# Fitting a nanobody to a UBC core domain

The surface our nanobody covers is one face of a helix, with neighbouring loops and a short helical turn, on a eukaryotic UBC core domain-containing protein. It mixes nonpolar side chains with small polar and acidic ones. Every structure and binding outcome here is a computer prediction rather than a measurement.

Target: MILPWDGGTFKLTLQFTEDYPNKPPTVRFVSRMFHPNIYADGSICLDILQNQWSPIYDVAAILTSIQSLLCDPNPNSPANSEAARMFSENKREYNRRVREIVEQSWTAD

Starting nanobody: QLQLVESGGGLVQAGGSMRLSCAASRNIDAYEMGWHRQAPGKQRELVAKIFLTSALYADSVKGRFTISRDNTKNTVYLQMNSLKVEDTAVYYCAARKLSTGSEYWGQGTQVTVSS

The predicted pose of the binder on its target:
């Protein structure tokens, strides 16, 4: 990931149920995020965690998909309207805000 | 746009083997790749799909077909063994970007299995 998210260290939780891998785990960022598809509470608007889940997706697949989402926001699944607007209307400011979040990730407990 | 080009199809005798290739125009690390097929008069059906190293197969091909990928070549393969006449179809390579759900399809390659 060479985009503005590069170099960040972000914590997320995966909560599995007895129905895994037939149902997806619940995935939530603990770290503070600023991204069009990530809600304020850290939950992620990503269809493979919802209605497009497949039993062949393991932890690596989930993390790879989230990494791809960070780099390529989905305009059809807005979860943070400020981030979504900034991404579409002022990409330079969006990138600067993301870099602030990345720097925060280095010093946050 | 992701472009997909299939190759390797043709005529093969029943019981034989054939390997299909799907060349992608760019990196496929974040894509779920798959093979579908459409026999004359039938609906297109999933044959196999793969994301990273995990694969899923249609019941009709389990044990006979193997999907694999080489991300350094941006290429997906379908190894087809113990071919049956019923496997005759146009085989399509497909890609789905997991983060957005965008789908991309190749033009297809004909596989004909003769008895």
């Amino acid at each position: 990931m060479i985009l503005p998210w590069d170099g960040g260290t972000f914590k997320l939780t995966l909560q599995f149920t007895e129905d895994y891998p037939n149902k997806p785990p619940t995935v939530r960022f603990v770290s503070r995020m600023f991204h069009p598809n990530i809600y304020a509470d850290g939950s992620i608007c990503l269809d493979i965690l919802q209605n497009q889940w497949s039993p062949i997706y393991d932890v690596a697949a989930i993390l790879t998909s989230i990494q791809s989402l960070l780099c390529d926001p989905n305009p059809n699944s807005p979860a943070n309207s400020e981030a979504a607007r900034m991404f579409s209307e002022n990409k330079r400011e969006y990138n600067r805000r993301v870099r602030e979040i990345v720097e925060q990730s280095w010093t946050a407990d | 746009q992701l472009q997909l080009v299939e190759s390797g199809g043709g005529l093969v005798q029943a019981g034989g083997s054939m390997r299909l290739s799907c060349a992608a125009s760019r990196n496929i690390d974040a894509y779920e790749m798959g093979w579908h097929r459409q026999a004359p008069g039938k609906q297109r059906e999933l044959v196999a799909k793969i994301f990273l190293t995990s694969a899923l197969y249609a019941d009709s091909v389990k044990g006979r077909f193997t999907i694999s990928r080489d991300n350094t070549k941006n290429t997906v393969y379908l190894q087809m063994n113990s071919l049956k006449v019923e496997d005759t179809a146009v085989y399509y390579c497909a890609a789905r970007k997991l983060s957005t759900g965008s789908e991309y399809w190749g033009q297809g390659t004909q596989v004909t299995v003769s008895s």

Residues are numbered sequentially along each chain, not by an antibody scheme. The starting nanobody, our first running best, reaches the target with all three binding loops: CDR1, CDR2 and CDR3.

## Round 1: L98Y

Leu98, in the binder's CDR3, rests against the target's Ile48 and Tyr57. What happens to predicted binding if we go with L98Y?

Prediction: It gets weaker. No reliable pose emerges, so we have no new contacts to inspect. The rigid aromatic ring may be too bulky here. Leu98 stays.

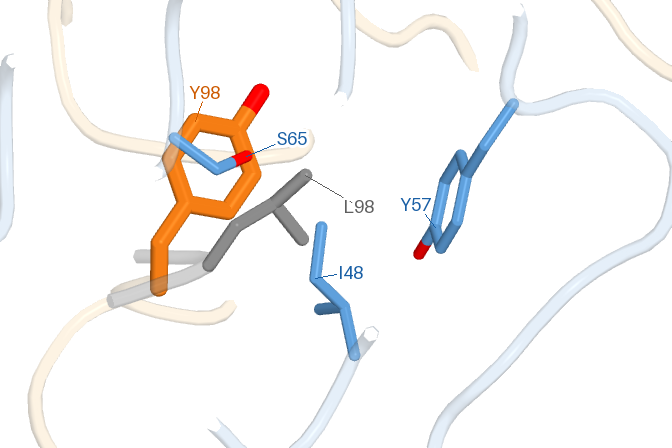
L98Y near target Ile48, Tyr57 and Ser65, with the old side chain gray, the new one orange and target residues blue. In every panel, a dashed line is a polar contact in that particular model; the discussion ignores those that don't recur across predictions.

## Round 2: S99V

Next along CDR3, Ser99 hydrogen-bonds to target Ser68 and touches Leu69. Is modelled binding impaired by S99V?

Prediction: Yes, it is impaired, and the nanobody cannot be placed with confidence. Valine removes the hydroxyl and adds a branch next to the backbone, either of which could spoil a close polar fit. We keep serine.

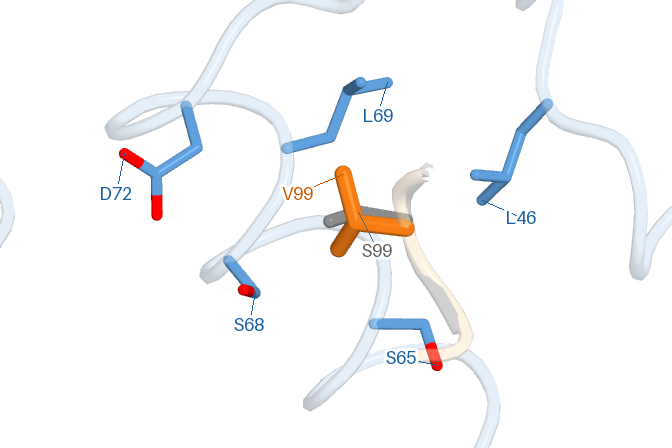
S99V beside target Ser65, Ser68, Leu69 and Asp72.

## Round 3: E32D

Glu32, in CDR1, lies against target Tyr57 and hydrogen-bonds to it. What is the expected binding outcome of E32D?

Prediction: Probably unchanged binding. Aspartate makes the same contacts, suggesting that the carboxylate still reaches on a side chain one carbon shorter. With nothing gained, Glu32 remains.

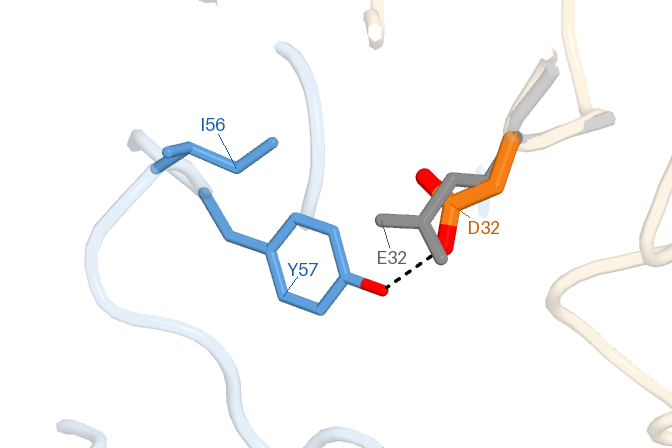
E32D beside target Ile56 and Tyr57.

## Round 4: R96H

Arg96, in CDR3, forms a salt bridge with target Asp47 and leans on Gln52. What happens to computed binding with R96H?

Prediction: It weakens, and the bound arrangement is uncertain. Histidine is shorter and mostly uncharged at neutral pH, so it probably cannot replace the salt bridge. Arg96 stays.

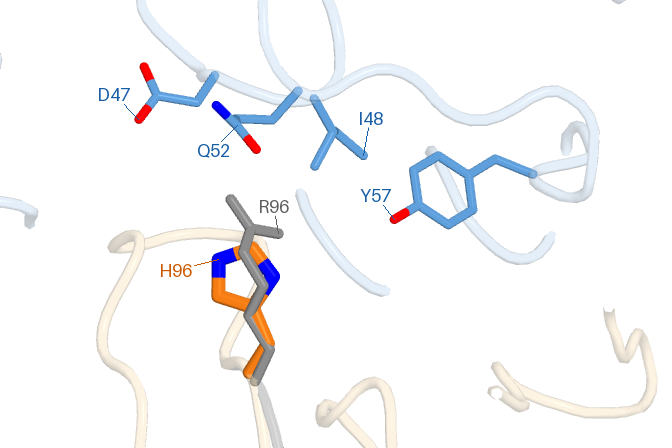
R96H near target Asp47, Ile48, Gln52 and Tyr57.

## Round 5: S99K

Return to the binder's Ser99, which sits against target Ser68 and Leu69. Is predicted binding impaired by S99K?

Prediction: Yes, and there is no trustworthy pose to examine. Although target Asp72 is nearby, a positive charge apparently cannot make up for losing a small, hydroxyl-bearing side chain. Serine is retained.

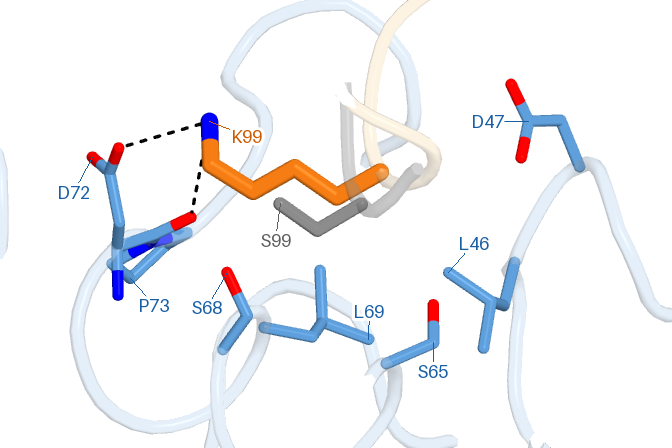
S99K among target Asp47, Ser68, Leu69 and Asp72.

## Round 6: A30Y

Ala30, in CDR1, only grazes Thr64 and Ser68 on the target helix. What should we expect for binding from A30Y?

Prediction: Probably improved binding. Tyrosine settles against both residues, and the binder's Lys97 gains packing against target Asp72. The ring likely covers helix surface that a methyl group could hardly reach. A30Y joins the running best.

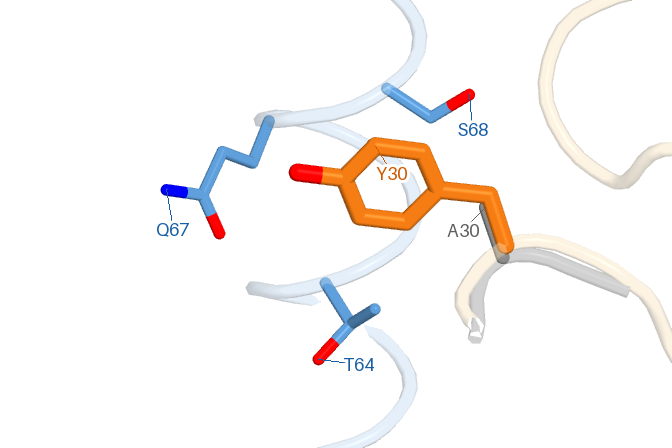
A30Y beside target Thr64, Gln67 and Ser68.

## Round 7: K49T

In the running best, Lys49 of CDR2 lies against target Ile56. What happens to modelled binding if we choose K49T?

Prediction: It gets weaker, with no dependable picture of the complex. Lysine's long hydrocarbon stem can serve as a packing surface, and threonine may be too short for that job. Lys49 stays.

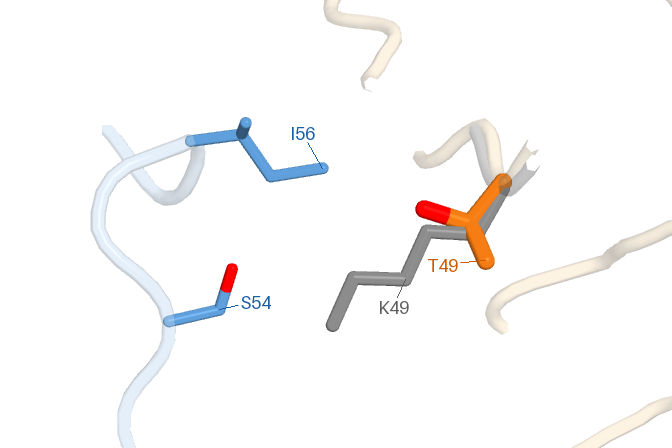
K49T near target Ser54 and Ile56.

## Round 8: F51L

Phe51, in CDR2, contacts the target's Tyr57, Ala61 and Thr64. Is computed binding impaired by F51L?

Prediction: Not at all; it is greatly enhanced. Leucine keeps target Tyr57 and Ala61, while the binder's Leu98 picks up Thr64. Binder Leu52 loses its contact with target Ala61, and binder Ser99 its hydrogen bond to target Ser68.

These contacts alone do not explain so large a gain. Perhaps the smaller, more flexible leucine lets the loops seat more comfortably on the helix. F51L is carried forward.

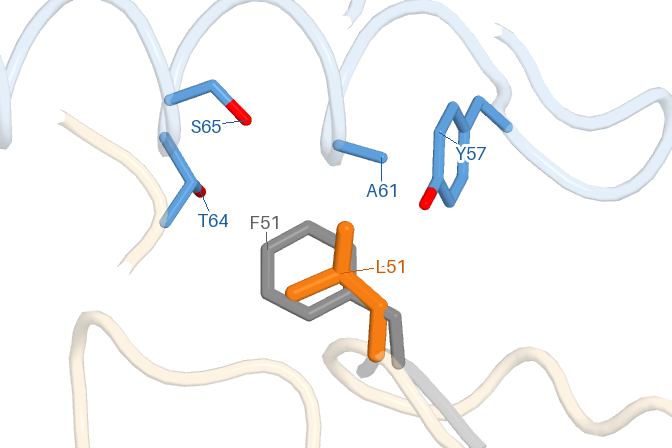
F51L among target Tyr57, Ala61, Thr64 and Ser65.

## Round 9: L98I

The binder's Leu98 now rests on target Thr64 and Ser65. What is the expected binding outcome of L98I?

Prediction: Probably diminished binding. Isoleucine touches target Ser65 and Ser68, while binder Leu52 comes off target Thr64 and binder Ser99 off target Ser68. The binder's Ser54 gains a hydrogen bond to the backbone of target Ile56.

Since isoleucine matches leucine in size, and tyrosine also fares worse, leucine's particular shape seems to matter. We keep it.

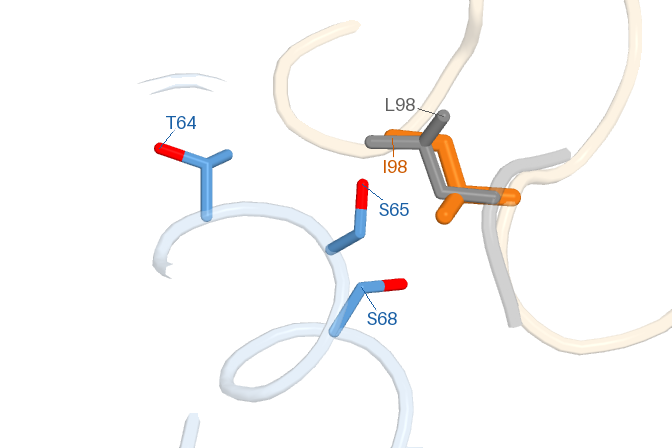
L98I beside target Thr64, Ser65 and Ser68.

## Round 10: D29Y/T53D/S54L

Asp29 of CDR1 just brushes target Thr64. In CDR2, Thr53 has no lasting target contact and Ser54 touches target Ile56. What happens to predicted binding with D29Y/T53D/S54L?

Prediction: It improves. Tyr29 lies against target Thr64, Leu54 spans target Ile56, Tyr57 and Asp58, and Asp53 finds no steady partner. Binder Arg96 loses its contact with target Gln52.

Broader packing is a plausible reason, but the changes arrive together, so none can be credited alone. All three enter the running best.

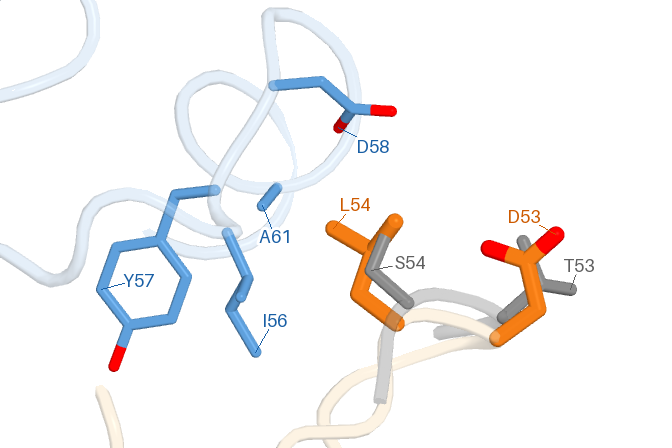
S54L and T53D with target Ile56, Tyr57, Asp58 and Ala61.

## Round 11: T100L

Thr100, in CDR3, rests against Asn74 in a target loop. Does T100L impair modelled binding?

Prediction: Yes, it does. Leucine contacts target Asp72 instead, and binder Ser99 loses both its packing and its hydrogen bond there. New hydrogen bonds join the binder's Ser99 and the backbone of Leu98 to target Ser68, and the Ser99 backbone to target Asn74.

Extra hydrogen bonds need not mean a better design; leucine may be pushing CDR3 out of a more favorable arrangement. Thr100 stays.

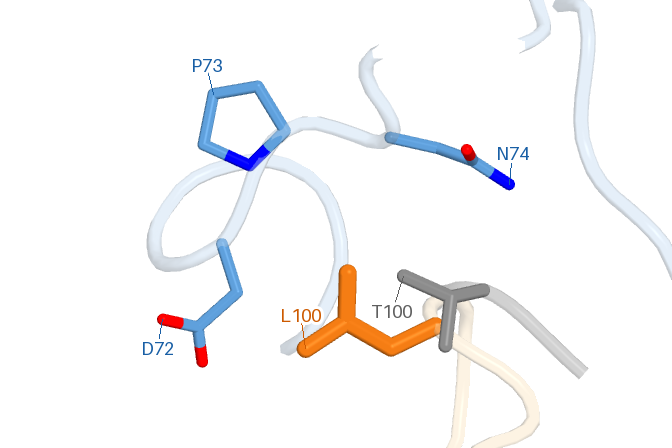
T100L near target Asp72, Pro73 and Asn74.

## Round 12: Y30S

The binder's Tyr30 now covers target Thr64, Gln67 and Ser68, and hydrogen-bonds to Gln67. What binding outcome do we expect from Y30S?

Prediction: Probably much diminished binding. Serine loses all those contacts and touches target Asp72 instead. A hydroxyl apparently offers little without the ring that carries it across the helix. We keep Tyr30.

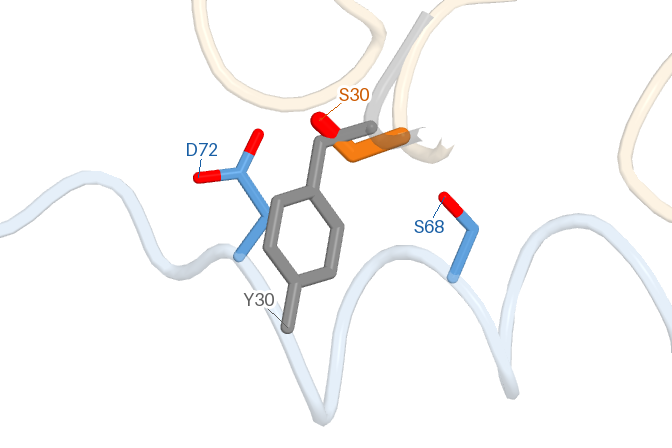
Y30S near target Ser68 and Asp72, with the old binder laid onto the new pose.

## Round 13: L51P

The binder's Leu51 sits against target Tyr57 and Ala61. What happens to computed binding if we go with L51P?

Prediction: It gets far weaker. Proline touches target Ile56 and Tyr57 but not Ala61. Binder Leu52 leaves target Thr64, and binder Leu54 leaves target Ile56 and Tyr57, although binder Ser99 regains its hydrogen bond to target Ser68. Proline's short reach and constrained backbone probably unsettle CDR2. Leu51 remains.

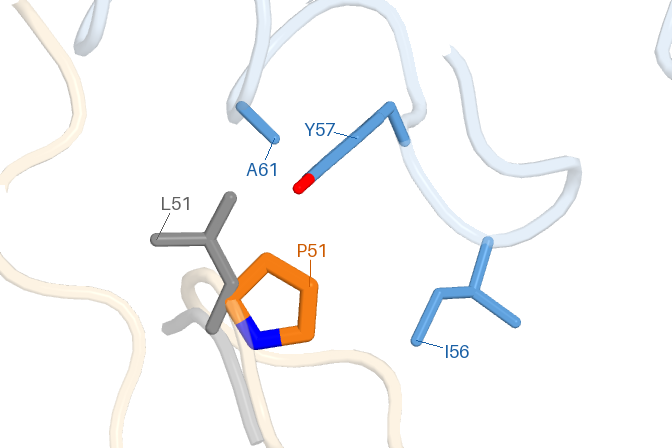
L51P beside target Ile56, Tyr57 and Ala61.

## Round 14: Y30L

Consider binder Tyr30 again, spread over target Thr64, Gln67 and Ser68. Is predicted binding impaired by Y30L?

Prediction: Yes, it is impaired. Leucine holds only Ser68, and its side chain cannot hydrogen-bond to Gln67. The setback is smaller than with serine, suggesting that nonpolar bulk does part of tyrosine's job. Tyr30 stays.

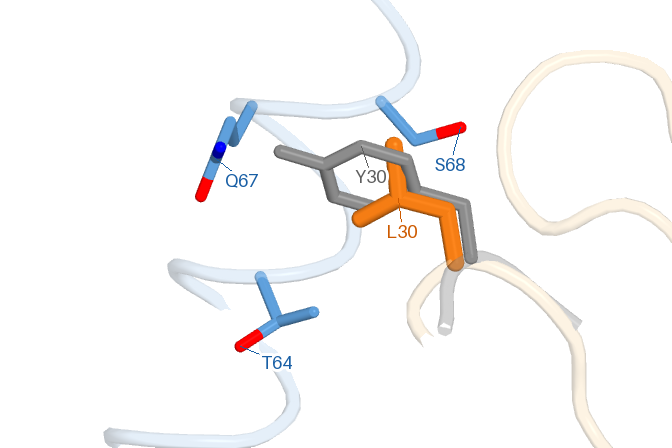
Y30L beside target Thr64, Gln67 and Ser68.

## Round 15: L51V

Back in CDR2, Leu51 bridges target Tyr57 and Ala61. What is the expected binding outcome of L51V?

Prediction: Probably sharply diminished binding. Valine keeps only Tyr57. Being one carbon shorter, it seems unable to span both residues, a shortcoming it shares with proline. Leucine is retained.

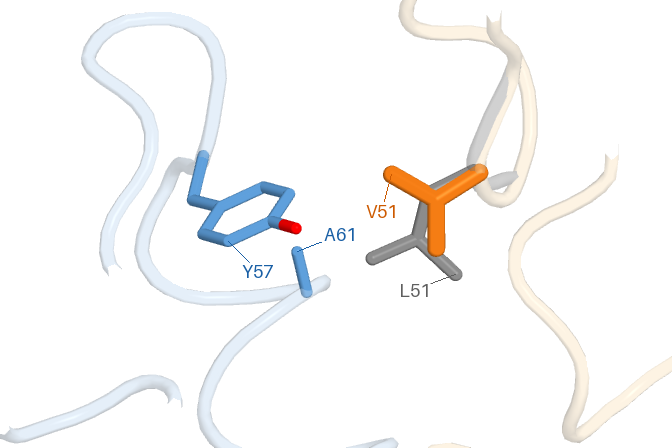
L51V near target Tyr57 and Ala61.

## Round 16: S99M

The binder's Ser99 now nestles against target Ser68, Leu69 and Asp72, with a hydrogen bond to the Asp72 backbone. What happens to modelled binding with S99M?

Prediction: It becomes much weaker. Methionine keeps only Leu69 of those partners, while its backbone hydrogen-bonds to target Asn74. Binder Arg96 regains target Gln52, but binder Tyr30 loses its packing on target Gln67, and binder Leu51 on target Ala61.

A larger side chain without a hydroxyl again seems to fit poorly, here perhaps levering the other loops away. Ser99 stays.

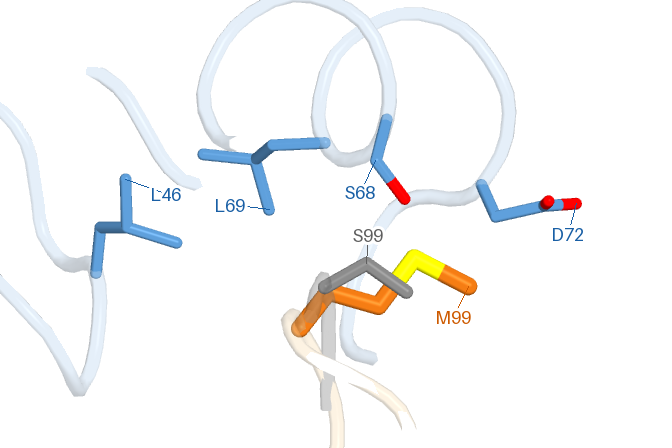
S99M among target Leu46, Ser68, Leu69 and Asp72.

## The overall best: D29Y/A30Y/F51L/T53D/S54L

The running best from round 10 is the overall best. It is predicted to bind far better than the start, and its interface is modelled with confidence.

Final nanobody: QLQLVESGGGLVQAGGSMRLSCAASRNIYYYEMGWHRQAPGKQRELVAKILLDLALYADSVKGRFTISRDNTKNTVYLQMNSLKVEDTAVYYCAARKLSTGSEYWGQGTQVTVSS

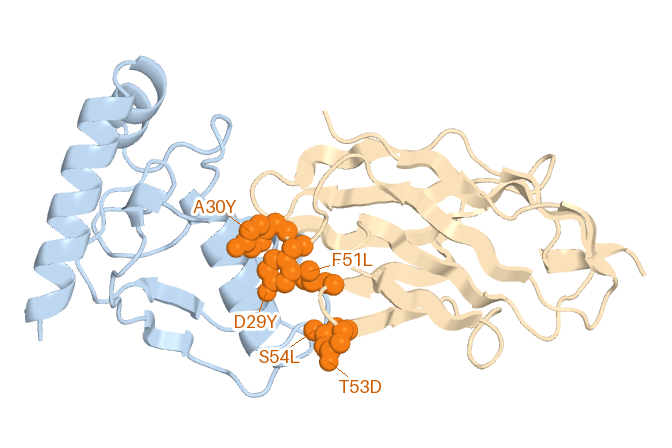
The whole final complex, with the target pale blue, the binder pale orange and side chains that differ from the start as orange spheres.

## What does this target want from a binder?

Along the target helix, the predictions favor a broad aromatic side chain at binder position 30, where tyrosine covers Thr64, Gln67 and Ser68 and adds a hydrogen bond. At binder position 51 they favor leucine, long enough to join target Tyr57 and Ala61 without phenylalanine's bulk. Leucine is also preferred at 98, against target Ser65. The binder's Tyr29, Leu52, Leu54 and Leu56 extend the packing, though their separate contributions are untested.

Around that patch, the favored design pairs binder Arg96 and Lys97 with target Asp47 and Asp72. Either acidic residue at binder position 32 can hydrogen-bond to target Tyr57, and a small serine at 99 suits the end of the helix.

On the binder, the predictions argue against enlarging Ser99, trading Tyr30 for something smaller, placing valine or proline at 51, or placing tyrosine or isoleucine at 98. They also disfavor K49T, R96H and T100L. Throughout, they reward a side chain's reach and shape more consistently than added bulk or extra hydrogen bonds.